# Nanobody substitutions against bacterial BamD

Target, the outer membrane protein assembly factor BamD: MWGRAHQDQQLPKDERHSQEQRKRFLKRMAPLLYAGLVGLSLLLTTLAAPQGNVSRGPLLDPRSPELERAARHDLEVARFYIKRKKWKAAEGRLQAIVRDHPAFSRIAEVYFLLGEVYRHTGRRDLAIELYSRVIEEFPTHEFAEQARERLRSMGASPTKGGA

Starting nanobody, numbered sequentially along the chain: QVQLQESGGGLVQPGGSLRLSCAASGFTFEHYSMSWVRQAPGEGREWVSSISLNGRDIYYADSVKGRFTIARDNVKNTLYLLMDSLKSDDTAVYYCARLFSVSGVFSSWGQGTQVTVSS

Folding the sequences together gives this model.
């Protein structure tokens, strides 16, 4: 798997180019993004904002019923695509949840399923990162247990934790 | 829980070299991409370099390409930045940061180490 992952880490040229462009774009925007959710969505997400939403209200709840419903819908669609082995379609939906709904109540499932998508598409490094994120942030969650099993089966069980 | 501690900064003359280190603990270091980010006085934070969990995918900002080298040691849980041909524009606090590759967001930061390039 990772012997082929060396070849898989050399992502197809169009995917590598897109990833580099994304990193350059995020580098320019990183201070604004990292400054948190100051109520203003990224300029790139303004067209995708839910209808009727303003960019900022006096009480921004990252788990409002509207946000939870939107994230849950994307998750249900992603799960449907995974069941049919439509990995790229599932990836797009799951990435959107990570980008737009980091406080989603089921974010642990999102990280785990995105790890599954990366594993099935030969992107070992990204899968390892997602599984580790689930284990670190949600250590008692059922998906953390599954993530540990996945890391073990991939030969990527942690041999050193922080010390 | 996540701890990142930078060291190795200091005062150097233009054209000089420094090696920065970042000791990582509280997480499985070899499972995460890592980055260096810097902040010059009165400026916003500027991304410098990133390295994948196995060290094979490496990225540099145009301003440092060819002069800086990022590396990692997954046995010692340490991230490095080898800085050559230093310029006054490189004067900044340098931060070690954990990158969440999916979003490109930095999820954890160190306290920083000062690099001053002055004649």
């Amino acid at each position: 798997m990772w012997g082929r992952a060396h070849q898989d880490q050399q992502l197809p040229k169009d995917e590598r180019h897109s990833q580099e462009q994304r990193k350059r774009f995020l580098k320019r925007m990183a201070p604004l993004l990292y400054a948190g959710l100051v109520g203003l969505s990224l300029l790139l997400t303004t067209l995708a904002a839910p209808q009727g939403n303003v960019s900022r209200g006096p009480l921004l709840d990252p788990r409002s019923p509207e946000l939870e419903r939107a994230a849950r819908h994307d998750l249900e669609v992603a799960r449907f695509y995974i069941k049919r082995k439509k990995w790229k379609a599932a990836e797009g939906r799951l990435q959107a949840i990570v980008r737009d709904h980091p406080a989603f109540s089921r974010i642990a499932e999102v990280y785990f399923l995105l790890g599954e998508v990366y594993r099935h598409t030969g992107r070992r490094d990204l899968a390892i990162e997602l599984y580790s994120r689930v284990i670190e942030e949600f250590p008692t969650h059922e998906f953390a247990e599954q993530a540990r099993e996945r890391l073990r089966s991939m030969g990527a069980s942690p041999t050193k934790g922080g010390a | 829980q996540v701890q990142l501690q930078e060291s190795g900064g200091g005062l150097v003359q233009p054209g000089g070299s420094l090696r920065l280190s970042c000791a990582a603990s509280g997480f499985t270091f070899e499972h995460y991409s890592m980055s260096w980010v810097r902040q010059a006085p009165g400026e916003g934070r500027e991304w410098v370099s990133s390295i994948s969990l196995n060290g094979r995918d490496i990225y540099y900002a145009d301003s440092v390409k060819g002069r800086f080298t990022i590396a990692r040691d997954n046995v010692k849980n340490t991230l490095y930045l080898l800085m050559d041909s230093l310029k006054s524009d490189d004067t900044a606090v340098y931060y070690c940061a954990r990158l969440f590759s999916v979003s490109g967001v930095f999820s954890s930061w160190g306290q920083g180490t000062q690099v001053t390039v002055s004649s």

All structures and effects described here come from computational prediction, not from measurement.

1. Changing the nanobody's G to Q at position 26 and S to W at position 103 is expected to reduce affinity sharply against the starting design, which is the first reference. G26 in CDR1 and S103 in CDR3 only graze target A163 and V98, respectively. The mutant has no reliable binding pose, so the contacts cannot explain the loss.

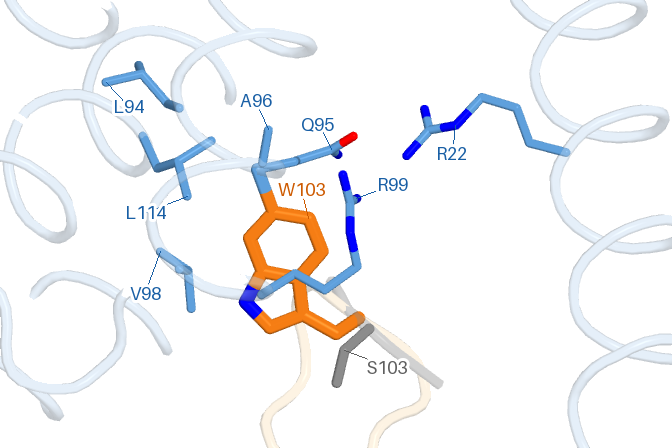
S to W at position 103 near target Q95, V98 and R99, with the old side chain gray, the new one orange and target residues blue. Here and below, any dashes link polar atoms that lie close in one sampled model; some don't hold up in repeat predictions, and the text doesn't count them.

2. T to D at position 28, with N to Q at position 54, is strongly disfavored by the calculation. In the reference, T28 in CDR1 rests against target P158, and N54 in CDR2 hydrogen-bonds to target D125. Added charge or length might disturb these contacts, but the mutant cannot be placed with confidence.

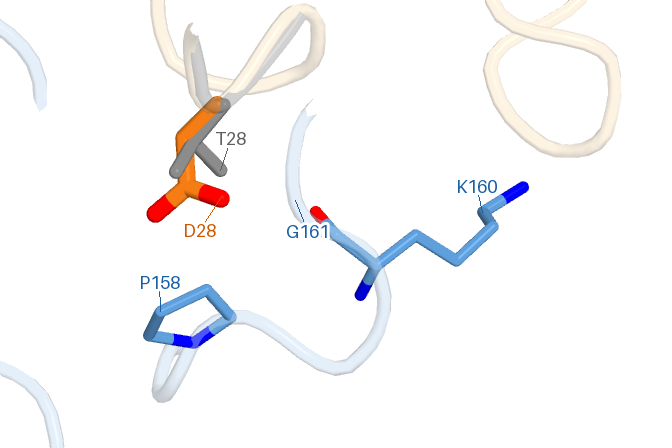
T to D at position 28, overlaid on the reference pose, near target P158, K160 and G161.

3. A large reduction in affinity is expected from H to Y at position 31 with D to E at position 57. H31 in CDR1 nestles against target I128, S132, L151 and P158, hydrogen-bonding to S132 and the A156 backbone. D57 in CDR2 lies near the like-charged target D125. Tyrosine may suit the histidine's site poorly, though the mutant's pose is too uncertain to tell.

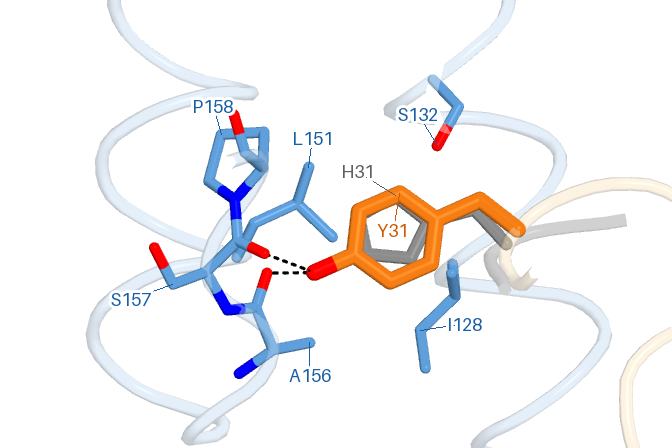
H to Y at position 31 among target I128, S132, L151 and P158.

4. The calculation strongly disfavors S to R at position 52 with F to Y at position 100. S52 in CDR2 hardly reaches target D125, whereas F100 in CDR3 sits among target V98, Y111, E129, L130 and R133. Burying a hydroxyl there could be costly, as could fitting in the arginine, but no dependable pose emerges to distinguish the two.

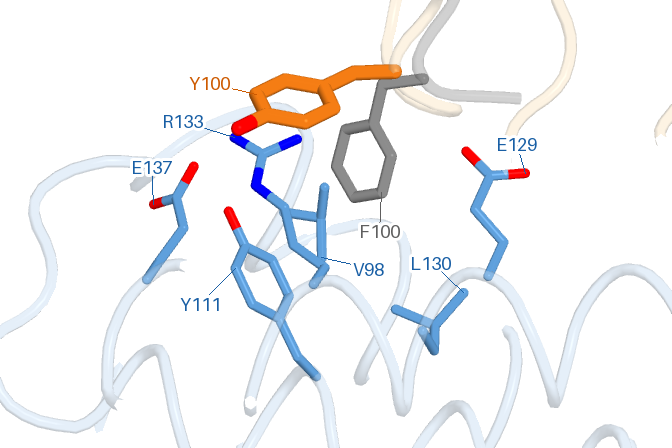
F to Y at position 100, overlaid on the reference pose, among target V98, Y111, L130 and R133.

5. H to I at position 31 and S to Q at position 103 are together expected to reduce affinity. The nanobody adopts a different pose, with I31 against target V98 and L130 and its backbone hydrogen-bonded to target R133. Q103 makes no lasting contact. Losing the histidine's hydrogen bonds plausibly releases CDR1 from its original site.

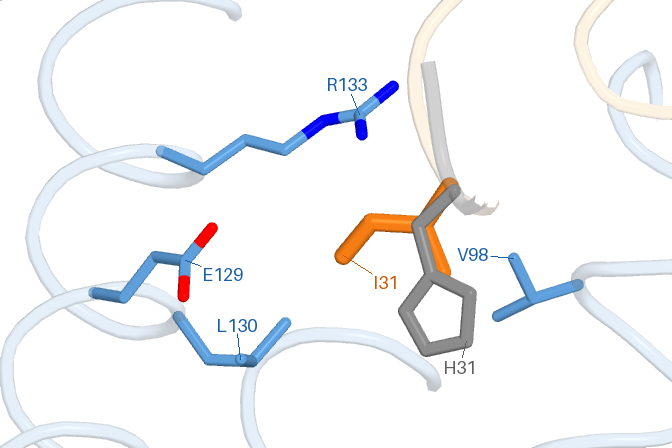
H to I at position 31 near target V98, L130 and R133, with the reference overlaid on the mutant's pose.

6. Y to F at position 32, with S to T at position 103, is expected to enhance affinity greatly. F32 in CDR1 keeps the ring's packing against target E129 and S132 but gives up hydrogen bonds to target E136 and the S132 and R133 backbone. T103 now leans on target R99. As the pose shifts, CDR1 trades contacts with target A156 and P158 for ones with S157, T159 and K160. The tyrosine hydroxyl appears dispensable, although either substitution could drive the gain. This mutant becomes the reference.

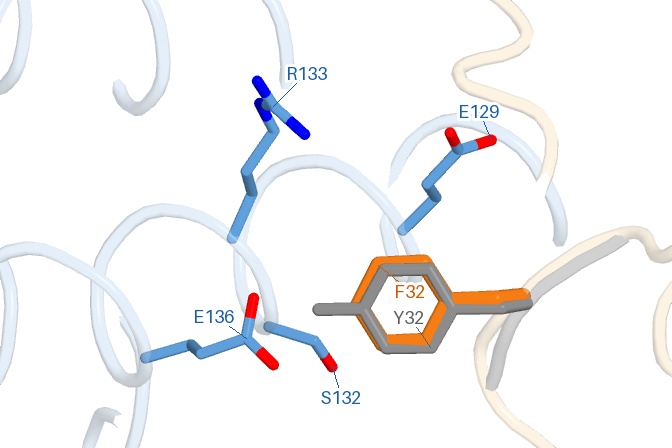
Y to F at position 32 near target E129, S132, R133 and E136, with the earlier nanobody overlaid on the mutant's pose.

7. The calculation favors L to S at position 53 with D to E at position 57, both in CDR2. S53 loses the leucine's packing against target D125 and I128, and E57 has no steady contact where D57 lay near D125. In the shifted pose, nanobody F32 also reaches target E136. Relief of charge repulsion may contribute, but the effects are not separated. Both substitutions enter the reference.

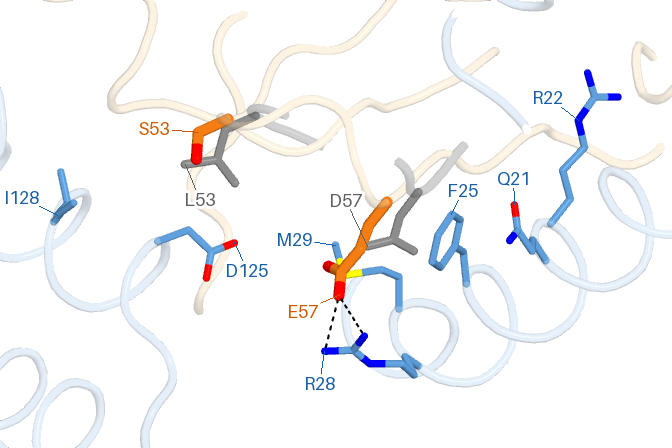
L to S at position 53 and D to E at position 57, shown with target F25, R28, D125 and I128.

8. H to Q at position 31, paired with E to Y at position 57, is expected to reduce affinity steeply. In the reference, H31 contacts target I128, S132 and L151 and hydrogen-bonds to S132, S157 and T159, while nanobody E57 has no stable partner. Glutamine may be unable to replace a ring that both packs and bonds, but the mutant gives no trustworthy pose to confirm this.

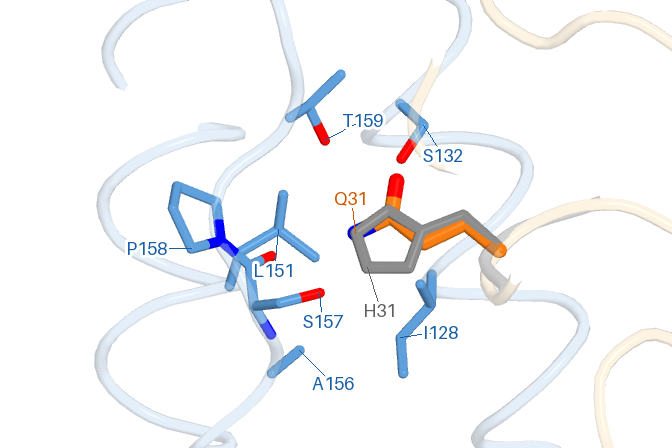
H to Q at position 31, overlaid on the reference pose, among target I128, S132, L151, S157 and T159.

9. With S to L at position 53 and S to D at position 107, predicted affinity is about unchanged. L53 regains its packing against target D125 and I128, and D107 in CDR3 forms a salt bridge with target R133, which serine only brushed. Nanobody F32 meanwhile loses contact with target E136 as the pose shifts. Gains and losses may cancel, and neither substitution is kept.

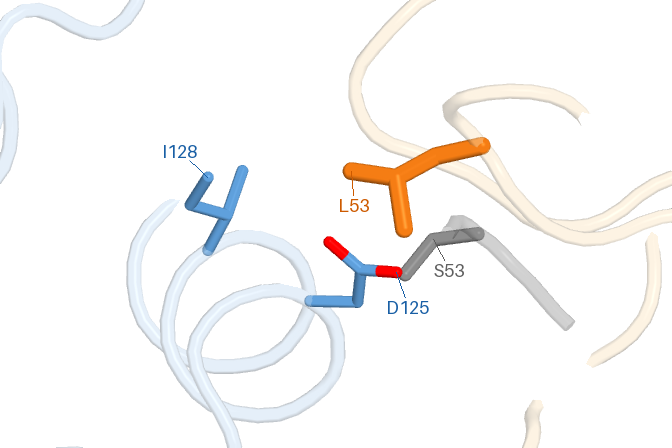
S to L at position 53 beside target D125 and I128.

10. S to P at position 53 with S to R at position 101 is heavily disfavored by the calculation. S101 in CDR3 hydrogen-bonds to target E129 through both backbone and side chain. R101 retains only the backbone bond and lies against target L126, while P53 meets target D125. The missing hydroxyl is a likely cost, and proline may also constrain CDR2.

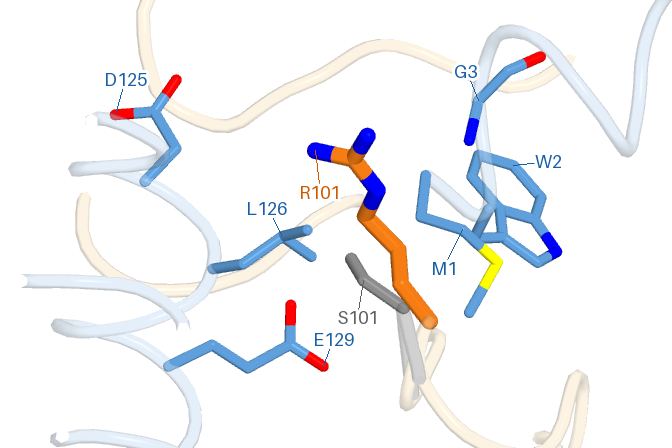
S to R at position 101 near target D125, L126 and E129, with the reference overlaid on the mutant's pose.

11. Combining G to Q at position 26 with S to K at position 101 is expected to reduce affinity. Q26 gains a backbone hydrogen bond to target G161, and K101 contacts target L126 and forms a salt bridge with D125. These additions apparently do not offset the lost side-chain bond to target E129 and the rearranged CDR1 contacts along target residues 156 to 160.

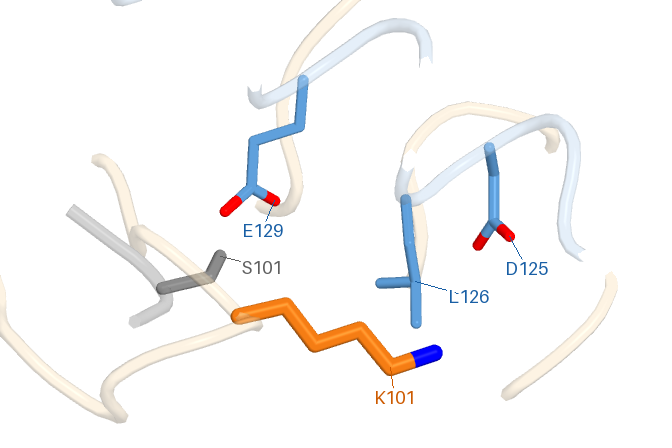
S to K at position 101 near target D125, L126 and E129.

12. The calculation strongly disfavors S to G at position 53 with S to L at position 101. G53 has no steady contact, and L101 touches target L126 but bonds to E129 only through its backbone. The pose shifts, separating nanobody F100 from target V98 and nanobody V102 from target L114. Serine at 101 may therefore help seat its hydrophobic neighbors, though glycine could share the blame.

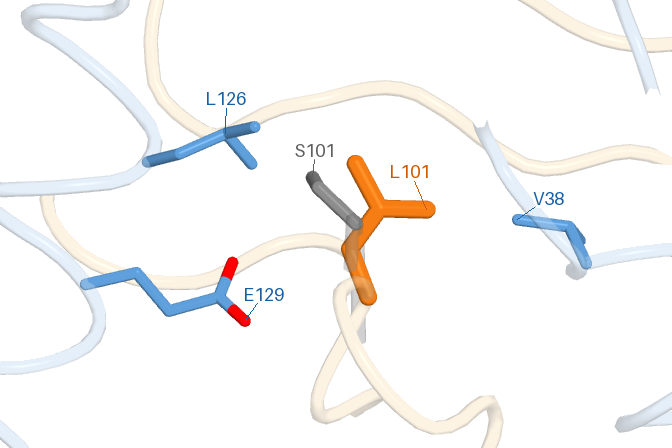
S to L at position 101, shown with target V38, L126 and E129.

13. N to S at position 54 and S to T at position 107 are together expected to enhance affinity. In the reference, N54 only skims target D125, whereas S54 hydrogen-bonds to it through both backbone and side chain. T107, like the serine before it, scarcely meets target R133. The contacts suggest position 54 as the source of the gain, without isolating it. This mutant becomes the reference.

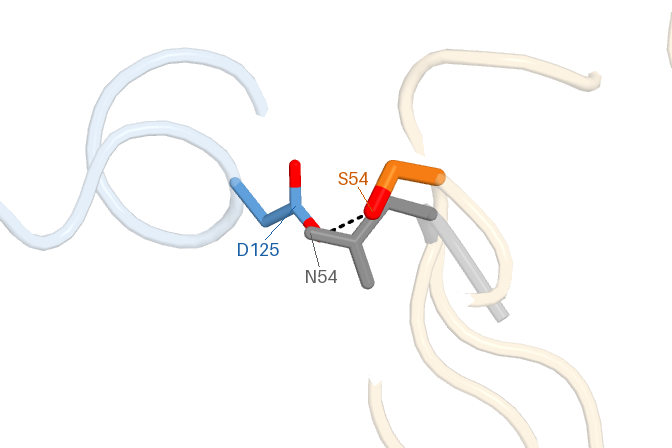
N to S at position 54 beside target D125.

14. H to Y at position 31 with F to K at position 32 is disfavored by the calculation. Y31 still packs against target I128, S132 and L151, but replaces hydrogen bonds to S132, S157 and T159 with bonding to the A156 backbone. K32 exchanges aromatic packing for a hydrogen bond to target S132 and a salt bridge with E136. Nanobody T28 and E30 also lose their hydrogen bonds, suggesting that the new contacts do not repay the disruption of CDR1.

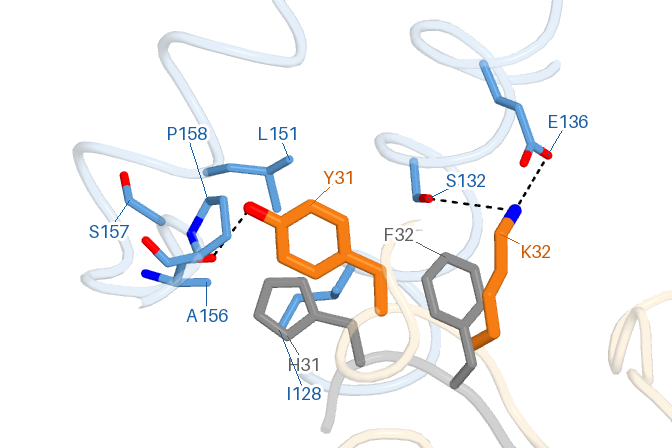
H to Y at position 31 and F to K at position 32 among target I128, S132, E136, L151 and A156.

15. I to A at position 58 with Y to L at position 59 leaves expected affinity essentially the same. At this end of CDR2, I58 has no stable contact and A58 only brushes target R22. L59 preserves the tyrosine's contact with target F25 and adds one with L26, so a nonaromatic side chain seems adequate here. The reference is retained.

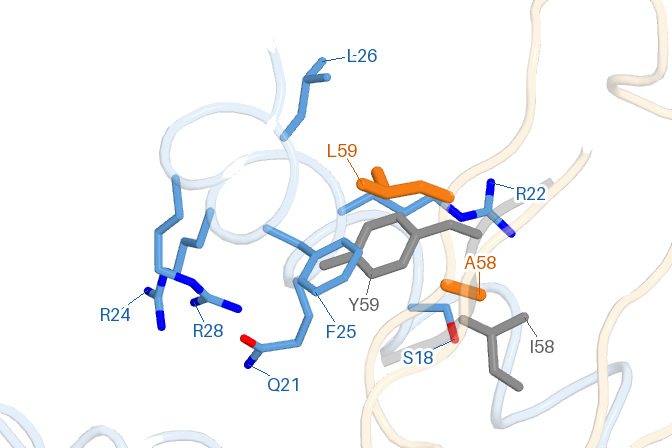
I to A at position 58 and Y to L at position 59 near target R22, F25 and L26.

The best design overall is mutant 13, which the calculation strongly favors over the start and models with a confident interface. It carries F32, S53, S54, E57, T103 and T107.

Its sequence is: QVQLQESGGGLVQPGGSLRLSCAASGFTFEHFSMSWVRQAPGEGREWVSSISSSGREIYYADSVKGRFTIARDNVKNTLYLLMDSLKSDDTAVYYCARLFSVTGVFTSWGQGTQVTVSS

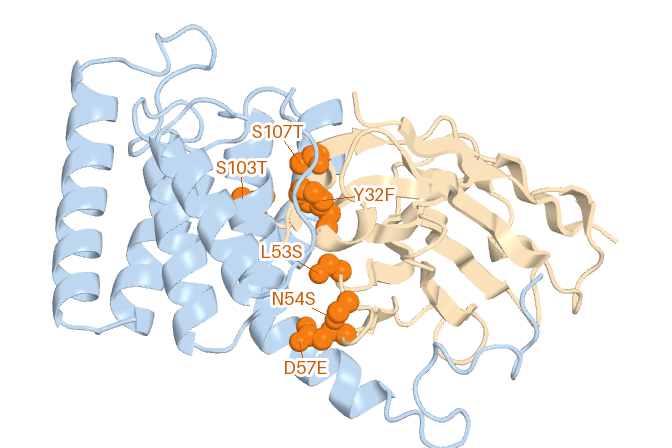
The final complex, with BamD pale blue, the nanobody pale orange and side chains that differ from the start as orange spheres.

Against BamD, the predictions favor a nanobody that grips the helix spanning target D125 to E136 with all three CDRs. In CDR1, they favor histidine at 31, which combines packing with hydrogen bonds to that helix and the loop at target S157 and T159, and phenylalanine at 32. In CDR2, small hydroxyl side chains at 52 and 54 suit target D125. In CDR3, hydrophobic F100 and V102 cover target V98, Y111, L114 and L130, while serine at 101 bonds to target E129. Nanobody R98 pairs with target E136, nanobody T103 meets target R99, and nanobody W47 and Y59 rest on target F25.

The predictions argue against replacing H31 or putting a larger side chain at 101, since every such mutant fares worse, and an added salt bridge is no assurance of higher predicted affinity. Because all substitutions come in pairs, these preferences for individual positions remain inferences.